User: One valine on a helix of this target touches the nanobody's framework, CDR2 and CDR3 at once. The target is a transposase IS110-like N-terminal domain-containing protein from an Omnitrophica bacterium.

Target sequence: MAKNVYFVGIDIACDDFVASIYQSPKQSILTKEGIENTFDGFNVFIQWLKEHRLSKTNSIICMEATGVYNEAIAHYLVSRGFRVSIEPPLKVKRAFDPVGHKTDPVDSRQIAEYAYRYSDEL

Starting nanobody: QVQLQESGGGLVQAGGSLRLSCAASGTIVSNHPMGWYRQAPGKQREWVAGIFISGLTVYADFVKGRFTISRDNAKNTVFLQMNSLKPEDTAVYYCNRSTSFLSIGRGPWGKGTQVTVSS

A model of the two together, with the target as the first chain:
Amino acid sequence: MAKNVYFVGIDIACDDFVASIYQSPKQSILTKEGIENTFDGFNVFIQWLKEHRLSKTNSIICMEATGVYNEAIAHYLVSRGFRVSIEPPLKVKRAFDPVGHKTDPVDSRQIAEYAYRYSDEL
Amino acid sequence: QVQLQESGGGLVQAGGSLRLSCAASGTIVSNHPMGWYRQAPGKQREWVAGIFISGLTVYADFVKGRFTISRDNAKNTVFLQMNSLKPEDTAVYYCNRSTSFLSIGRGPWGKGTQVTVSS
């Protein structure tokens, strides 16, 4: 049924972002930091995905709803045929902290693992 | 509390046009990405079009060039203008606050609005 091998988590900010690739079934994680939130950075990101054998047919990309900061990259990716899910931050956080005791924000690795765990809902 | 009401569907001949409306209450359409989805009998629901908070729009390959998503923030309403309709476009159409693009989407779902395109 599901044929995704790669699950990508993006932790986006106004000027840059961090991306992580979670590879199933190996369960390995690869992270790239300091990617510019610009067209140039989006090109760097796509090339990085290609270097690691990701394609629009074998991967899904997930990020948290953080207002407008994620829309440029989301638009860029969707326009190129990538599947993108923009998830509520509290839902992502509760997947890793169901009681709510921790206040640390989730990072790109946790977002990638979330995408793996909940891929049937994305 | 969030309610999305789809309307504007109907029976139309191939090549014709329809304009779908999605009236929202309990949410502000300009504060979320919004999307249109469709489901034909016996098929999975599929994404049709999306509009981002910024106003940027994206479309599924099968509808590019024929459909236009837009919104009227004063009326808190999202639209899907559908031109050059084909029998393959026959489906129930749903709007939702979009969390998924080029994917099956997530509920809750309203009743939708039926579009039937005859040849």

How do they meet?

Advisor: That valine is Val78, numbering each chain sequentially. The binder's CDR2 lies along its helix, while CDR3 pairs with the target's Val84 to Ile86 strand and reaches the terminal Leu122. All structures and binding effects here are predicted, not measured.

User: Would you keep the binder mutant p.Ile53Phe + p.Thr57Ser + p.Arg106Tyr or drop it?

Advisor: Drop it; predicted binding suffers badly. No reliable pose emerges. Tyrosine cannot reproduce Arg106's salt bridges to target Glu87 and Glu121, and phenylalanine may crowd target Val68 and Glu71, but the causes are inseparable.

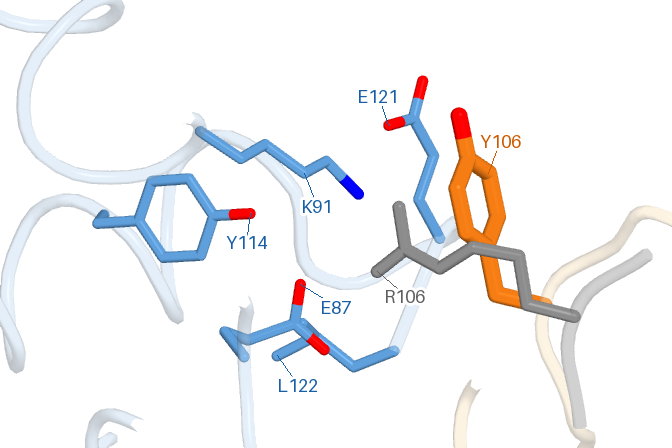
Position 106 in p.Arg106Tyr near target Glu87, Lys91 and Glu121, with the old side chain gray, the new orange and target residues blue. Dashes in these pictures mark polar contacts in a single prediction; the text counts only contacts that most of the models share.

User: Does p.Phe101Met compromise recognition of the target?

Advisor: Yes, predicted recognition is severely compromised, with no convincing pose. In CDR3, Phe101 rests against target Val78, Val84 and Ile86. Flexible methionine may anchor this hydrophobic patch less well, at least in the starting sequence.

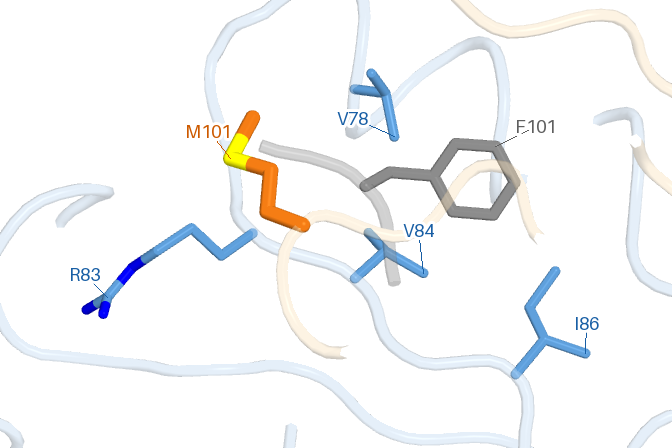
The p.Phe101Met replacement laid onto the earlier pose, beside target Val78, Val84 and Ile86.

User: What does p.Ser103Gly do to binding?

Advisor: It strengthens predicted binding, giving the best design so far. Serine's hydrogen bond to the target's Leu122 backbone goes, and glycine only grazes that residue and Arg83. However, binder Leu102 gains contact with target Phe82. Glycine's flexibility may let CDR3 settle more comfortably.

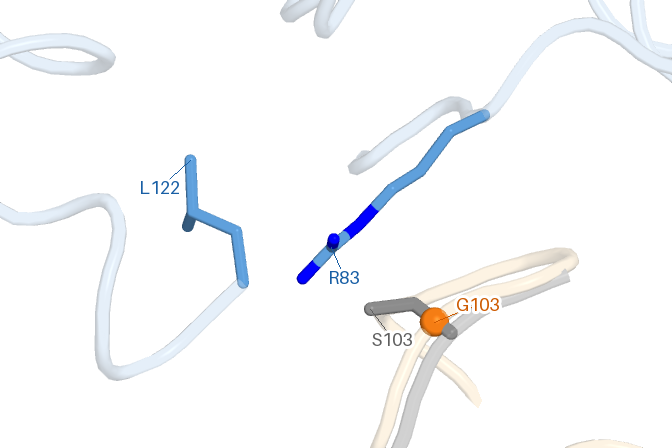
The p.Ser103Gly replacement near target Arg83 and Leu122.

User: Does the binder bind better with p.Ile28Thr + p.Val58Asn + p.Phe101Met added?

Advisor: Yes, better in the prediction, and all three carry forward with Gly103. In CDR2, Asn58 keeps valine's contacts with target His75 and Val78 while its amide adds a hydrogen bond to Ser79. Met101 loses packing against target Val84 but keeps the backbone bond to it, and still touches Val78 and Ile86. Position 28, in CDR1, makes no lasting contact either way. No single replacement can take the credit, but methionine evidently suits this background.

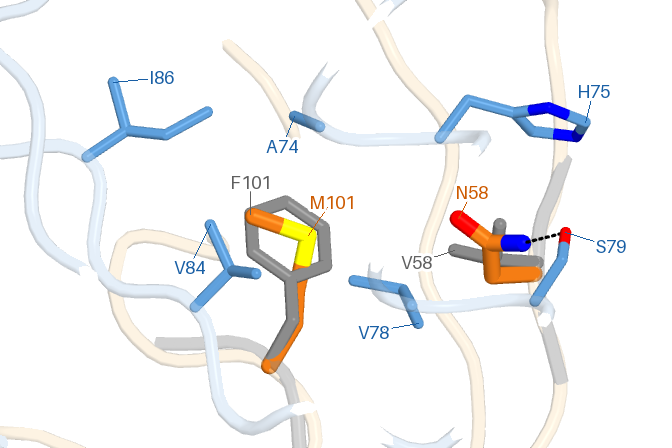
The p.Val58Asn and p.Phe101Met replacements near target His75, Val78, Ser79 and Ile86.

User: What's the verdict on p.Asn58Val + p.Met101Phe + p.Leu102Phe?

Advisor: Unfavourable, with weaker predicted binding. Phe101 regains packing on target Val84, but Val58 cannot hydrogen-bond to Ser79, and Phe102 lacks leucine's contact with Arg83. Those losses may outweigh the gains, which include new contacts with target Gly67 and Lys91.

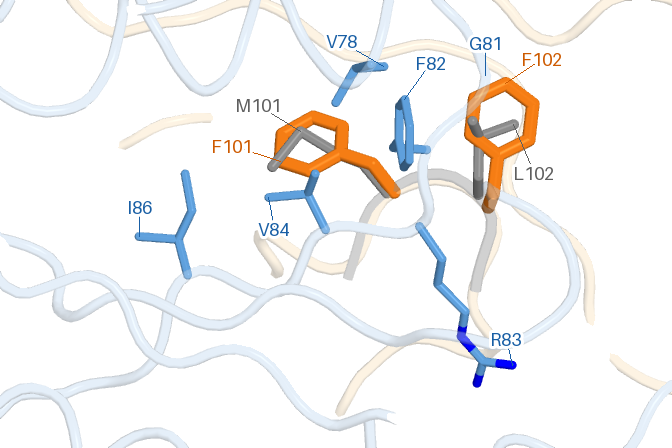
The p.Met101Phe and p.Leu102Phe replacements near target Val78, Gly81, Arg83 and Val84.

User: Would you keep p.His32Asn?

Advisor: Drop it; predicted binding falls sharply. Neither side chain at this CDR1 position steadily touches the target. Yet despite some new contacts, binder Thr99, Met101 and Leu102 lose their links to target Ser85, Ile86 and Val78, respectively. His32 may support CDR3's shape indirectly.

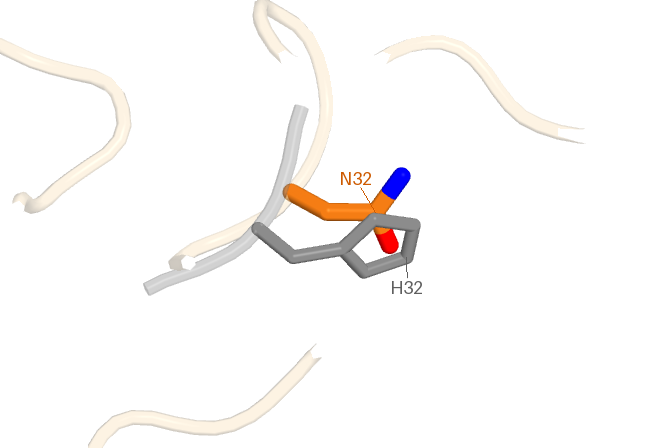
The p.His32Asn replacement, with no target residue close enough to draw.

User: Does p.Ile53Ser + p.Asn58Lys + p.Arg106Tyr compromise recognition?

Advisor: Yes, predicted recognition is compromised, and the binder docks differently. Ser53 leaves target Val68 and Glu71 to hydrogen-bond with Asp97, while Lys58 has no stable partner. Tyr106 trades the salt bridge to target Glu87 for contacts with Arg109, Gln110 and Glu113. These apparently fail to compensate for the original site.

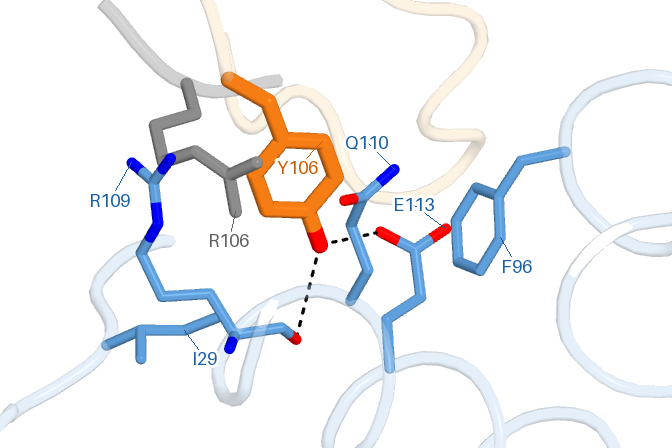
The p.Arg106Tyr replacement near target Arg109, Gln110 and Glu113, with the old binder laid onto the new pose.

User: What does the reversion p.Gly103Ser do?

Advisor: It greatly weakens predicted binding, leaving no dependable pose. This restores the pairing of Ser103 with Met101 that fared poorly before, suggesting that methionine is tolerated only with glycine's flexibility nearby.

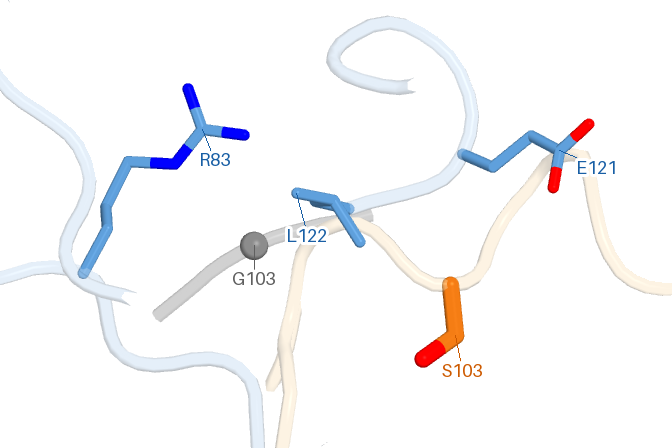
The p.Gly103Ser replacement laid onto the earlier pose, near target Arg83, Glu121 and Leu122.

User: Does the binder bind better with p.Ser100His?

Advisor: No, it is predicted to bind worse. In the best design so far, CDR3's Ser100 hydrogen-bonds to the target's Leu122 backbone. Histidine instead bonds to Ser85 and Glu87 and leans on Ser85 and Leu122. The contacts look richer, so they don't explain the decline.

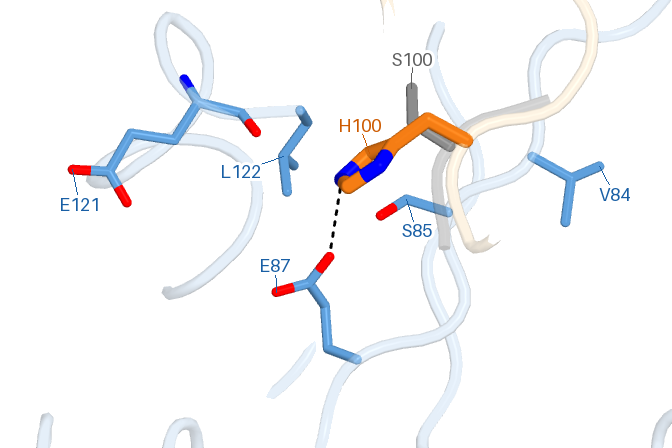
The p.Ser100His replacement near target Ser85, Glu87 and Leu122.

User: What's the verdict on p.Pro33Ile + p.Leu56Phe + p.Arg106Glu?

Advisor: Strongly unfavourable for predicted binding, with no trustworthy pose. Glutamate at 106 would face target Glu87, turning attraction into repulsion. Losing CDR1's rigid Pro33, which skims target Glu71, or enlarging Leu56 against target His75 could also contribute.

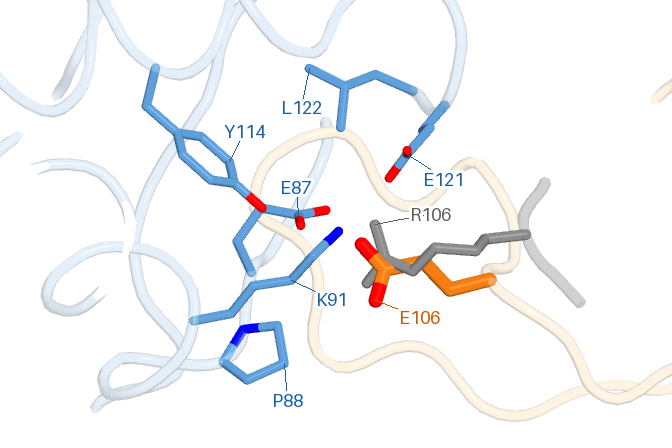
The p.Arg106Glu replacement laid onto the earlier pose, near target Glu87, Lys91 and Glu121.

User: Keep or drop p.Leu56Tyr + p.Thr99Ala + p.Gly105Ser?

Advisor: Drop it; predicted binding suffers greatly, and the pose is unresolved. Tyrosine may fit target His75 less well than leucine does. Thr99 bonds to target Ser85 and Ile86 through its backbone, which alanine retains, though threonine better favors a strand shape. Serine could stiffen CDR3 where Gly105 brushes target Glu121 and Leu122.

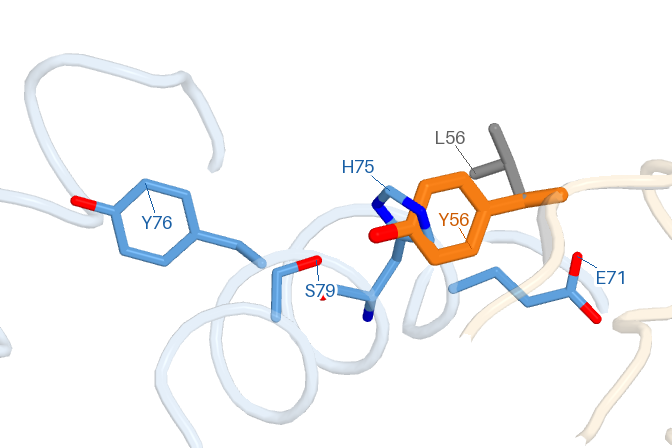
The p.Leu56Tyr replacement laid onto the earlier pose, near target Glu71, His75 and Ser79.

User: Does p.Gly103Asn compromise recognition?

Advisor: Yes, severely in the prediction, which finds no credible pose. Like serine, asparagine adds a side chain beside target Arg83 and Leu122. Room or backbone freedom seems more valuable here than a polar group.

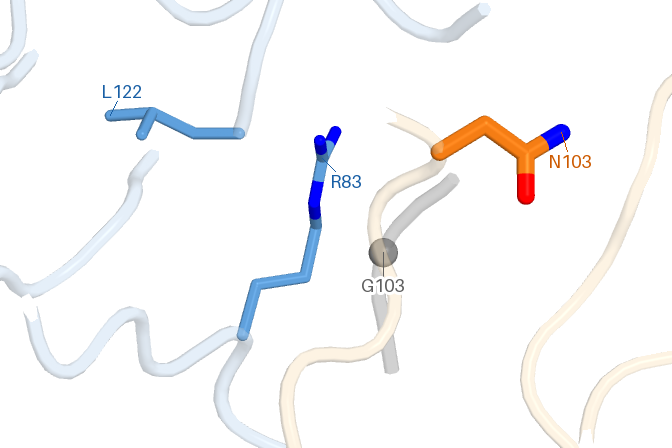
The p.Gly103Asn replacement laid onto the earlier pose, near target Arg83 and Leu122.

User: What does p.Leu56Tyr + p.Asn58Asp + p.Leu102Gln do to binding?

Advisor: It weakens predicted binding drastically, and no clear pose remains. Glutamine makes Leu102's contact with target Val78, Gly81 and Arg83 more polar, aspartate puts a charge beside Val78, and tyrosine again adds bulk at His75. Any of these could be responsible.

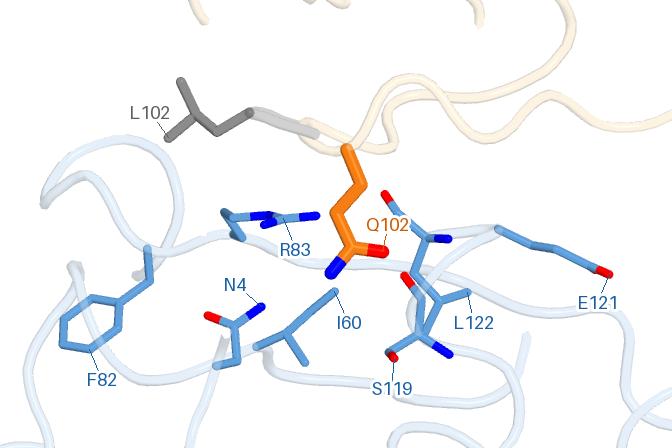
The p.Leu102Gln replacement laid onto the earlier pose, near target Phe82, Arg83 and Leu122.

User: Does the binder bind better with p.Thr99Leu + p.Ser100Tyr + p.Met101Leu?

Advisor: No, far worse in the prediction. This stretch loses its hydrogen bonds to target Val84, Ser85, Ile86 and Leu122. Tyr100 rests on target Ile86, but both new leucines only graze the strand. Added hydrophobic bulk seems a poor substitute for backbone pairing.

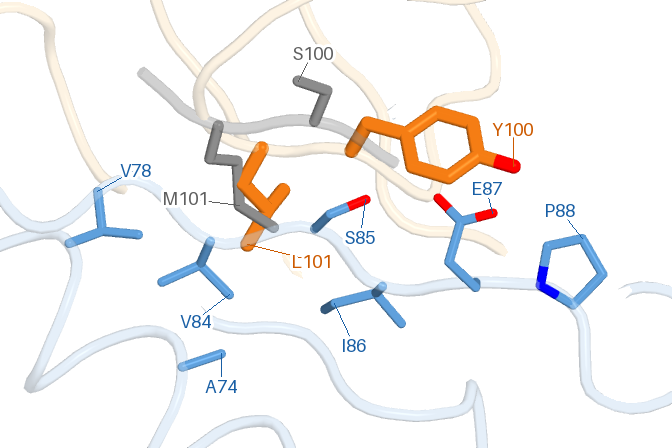
The p.Ser100Tyr and p.Met101Leu replacements near target Val84, Ser85 and Ile86.

User: What's the verdict on p.Arg106Thr?

Advisor: Unfavourable, with weaker predicted binding. Threonine removes a positive charge near target Lys91 and packs against it, but forfeits the salt bridge to Glu87. Binder Thr99 also loses its bonds to the target strand, although other contacts form there. Arginine probably helps hold CDR3 in register.

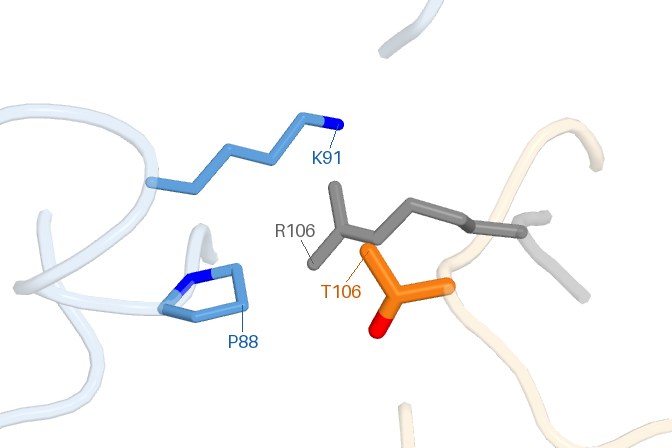
The p.Arg106Thr replacement near target Pro88 and Lys91, with the old binder laid onto the new pose.

User: Would you keep p.Ile53Pro + p.Met101Phe + p.Gly103Ser?

Advisor: Drop it; predicted binding suffers heavily. Phe101 and Ser103 recover their starting contacts with target Val84 and Leu122. Pro53, however, loses isoleucine's packing on target Val68 and its backbone bond to Glu71. Proline has no backbone hydrogen to donate, making it a plausible, though not isolated, cause.

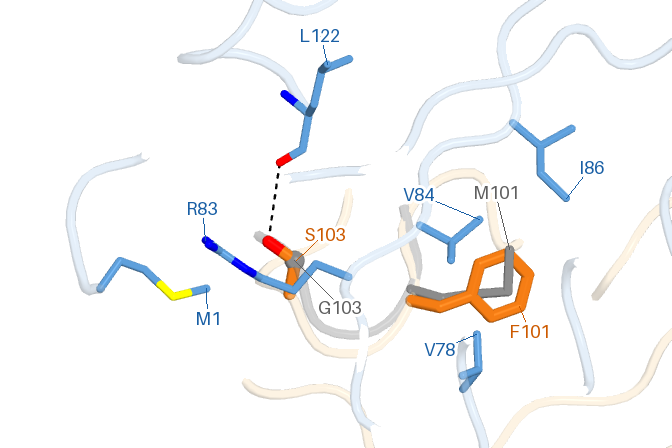
The p.Met101Phe and p.Gly103Ser replacements near target Val78, Val84, Ile86 and Leu122.

User: Does p.Phe52Tyr + p.Leu102Thr + p.Gly103Tyr compromise recognition?

Advisor: Yes, predicted recognition is badly compromised, without a settled pose. Tyr52 adds a hydroxyl where CDR2's phenylalanine meets target Glu71, Ala74 and His75. Thr102 shortens the side chain facing target Val78, and Tyr103 brings bulk where even serine is unwelcome. Their shares cannot be separated.

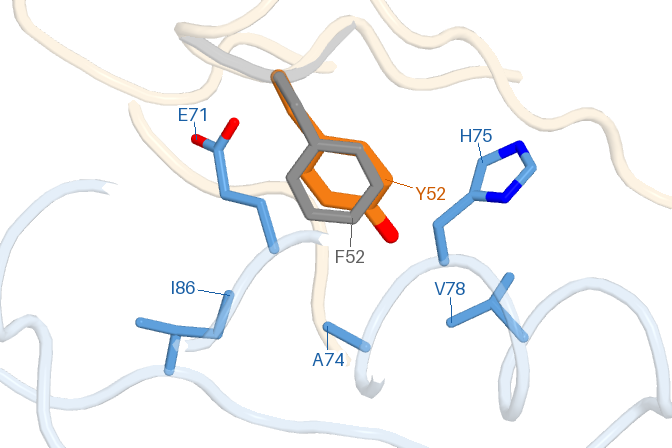
The p.Phe52Tyr replacement laid onto the earlier pose, near target Glu71, Ala74 and His75.

User: Which design comes out best overall?

Advisor: The one carrying p.Ile28Thr + p.Val58Asn + p.Phe101Met + p.Ser103Gly. Its predicted binding is far better than the starting nanobody's, though the modelled interface is only moderately certain.

Final sequence: QVQLQESGGGLVQAGGSLRLSCAASGTTVSNHPMGWYRQAPGKQREWVAGIFISGLTNYADFVKGRFTISRDNAKNTVFLQMNSLKPEDTAVYYCNRSTSMLGIGRGPWGKGTQVTVSS

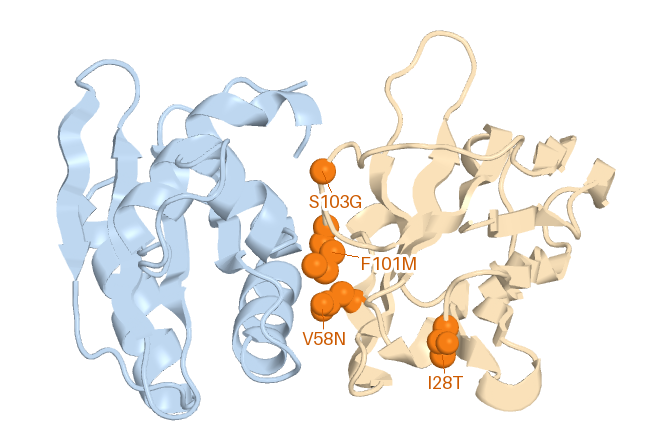
The final complex, with the target pale blue, the binder pale orange and side chains that differ from the start as orange spheres.

User: What does this target want from a binder?

Advisor: The predictions favor hydrophobic cover for target Val78, supplied by binder Trp47, Met101 and Leu102. Along the same helix, they favor nonpolar Phe52, Ile53 and Leu56, with Ser54 hydrogen-bonding to target Glu71 and a neutral polar Asn58 reaching Ser79, though these CDR2 positions are never varied alone.

In CDR3, they favor backbone pairing from Thr99 and Met101 to the target strand, a small Ser100, glycine at 103, and a positive Arg106 facing target Glu87. Binder His32 is worth keeping despite lacking steady contact.

They argue against a side chain at 103, especially alongside Met101, against removing the charge at 106, and, more tentatively, against proline at 53, aromatics at 56 or polar residues at 102. Extra contacts count for little when the strand pairing slips.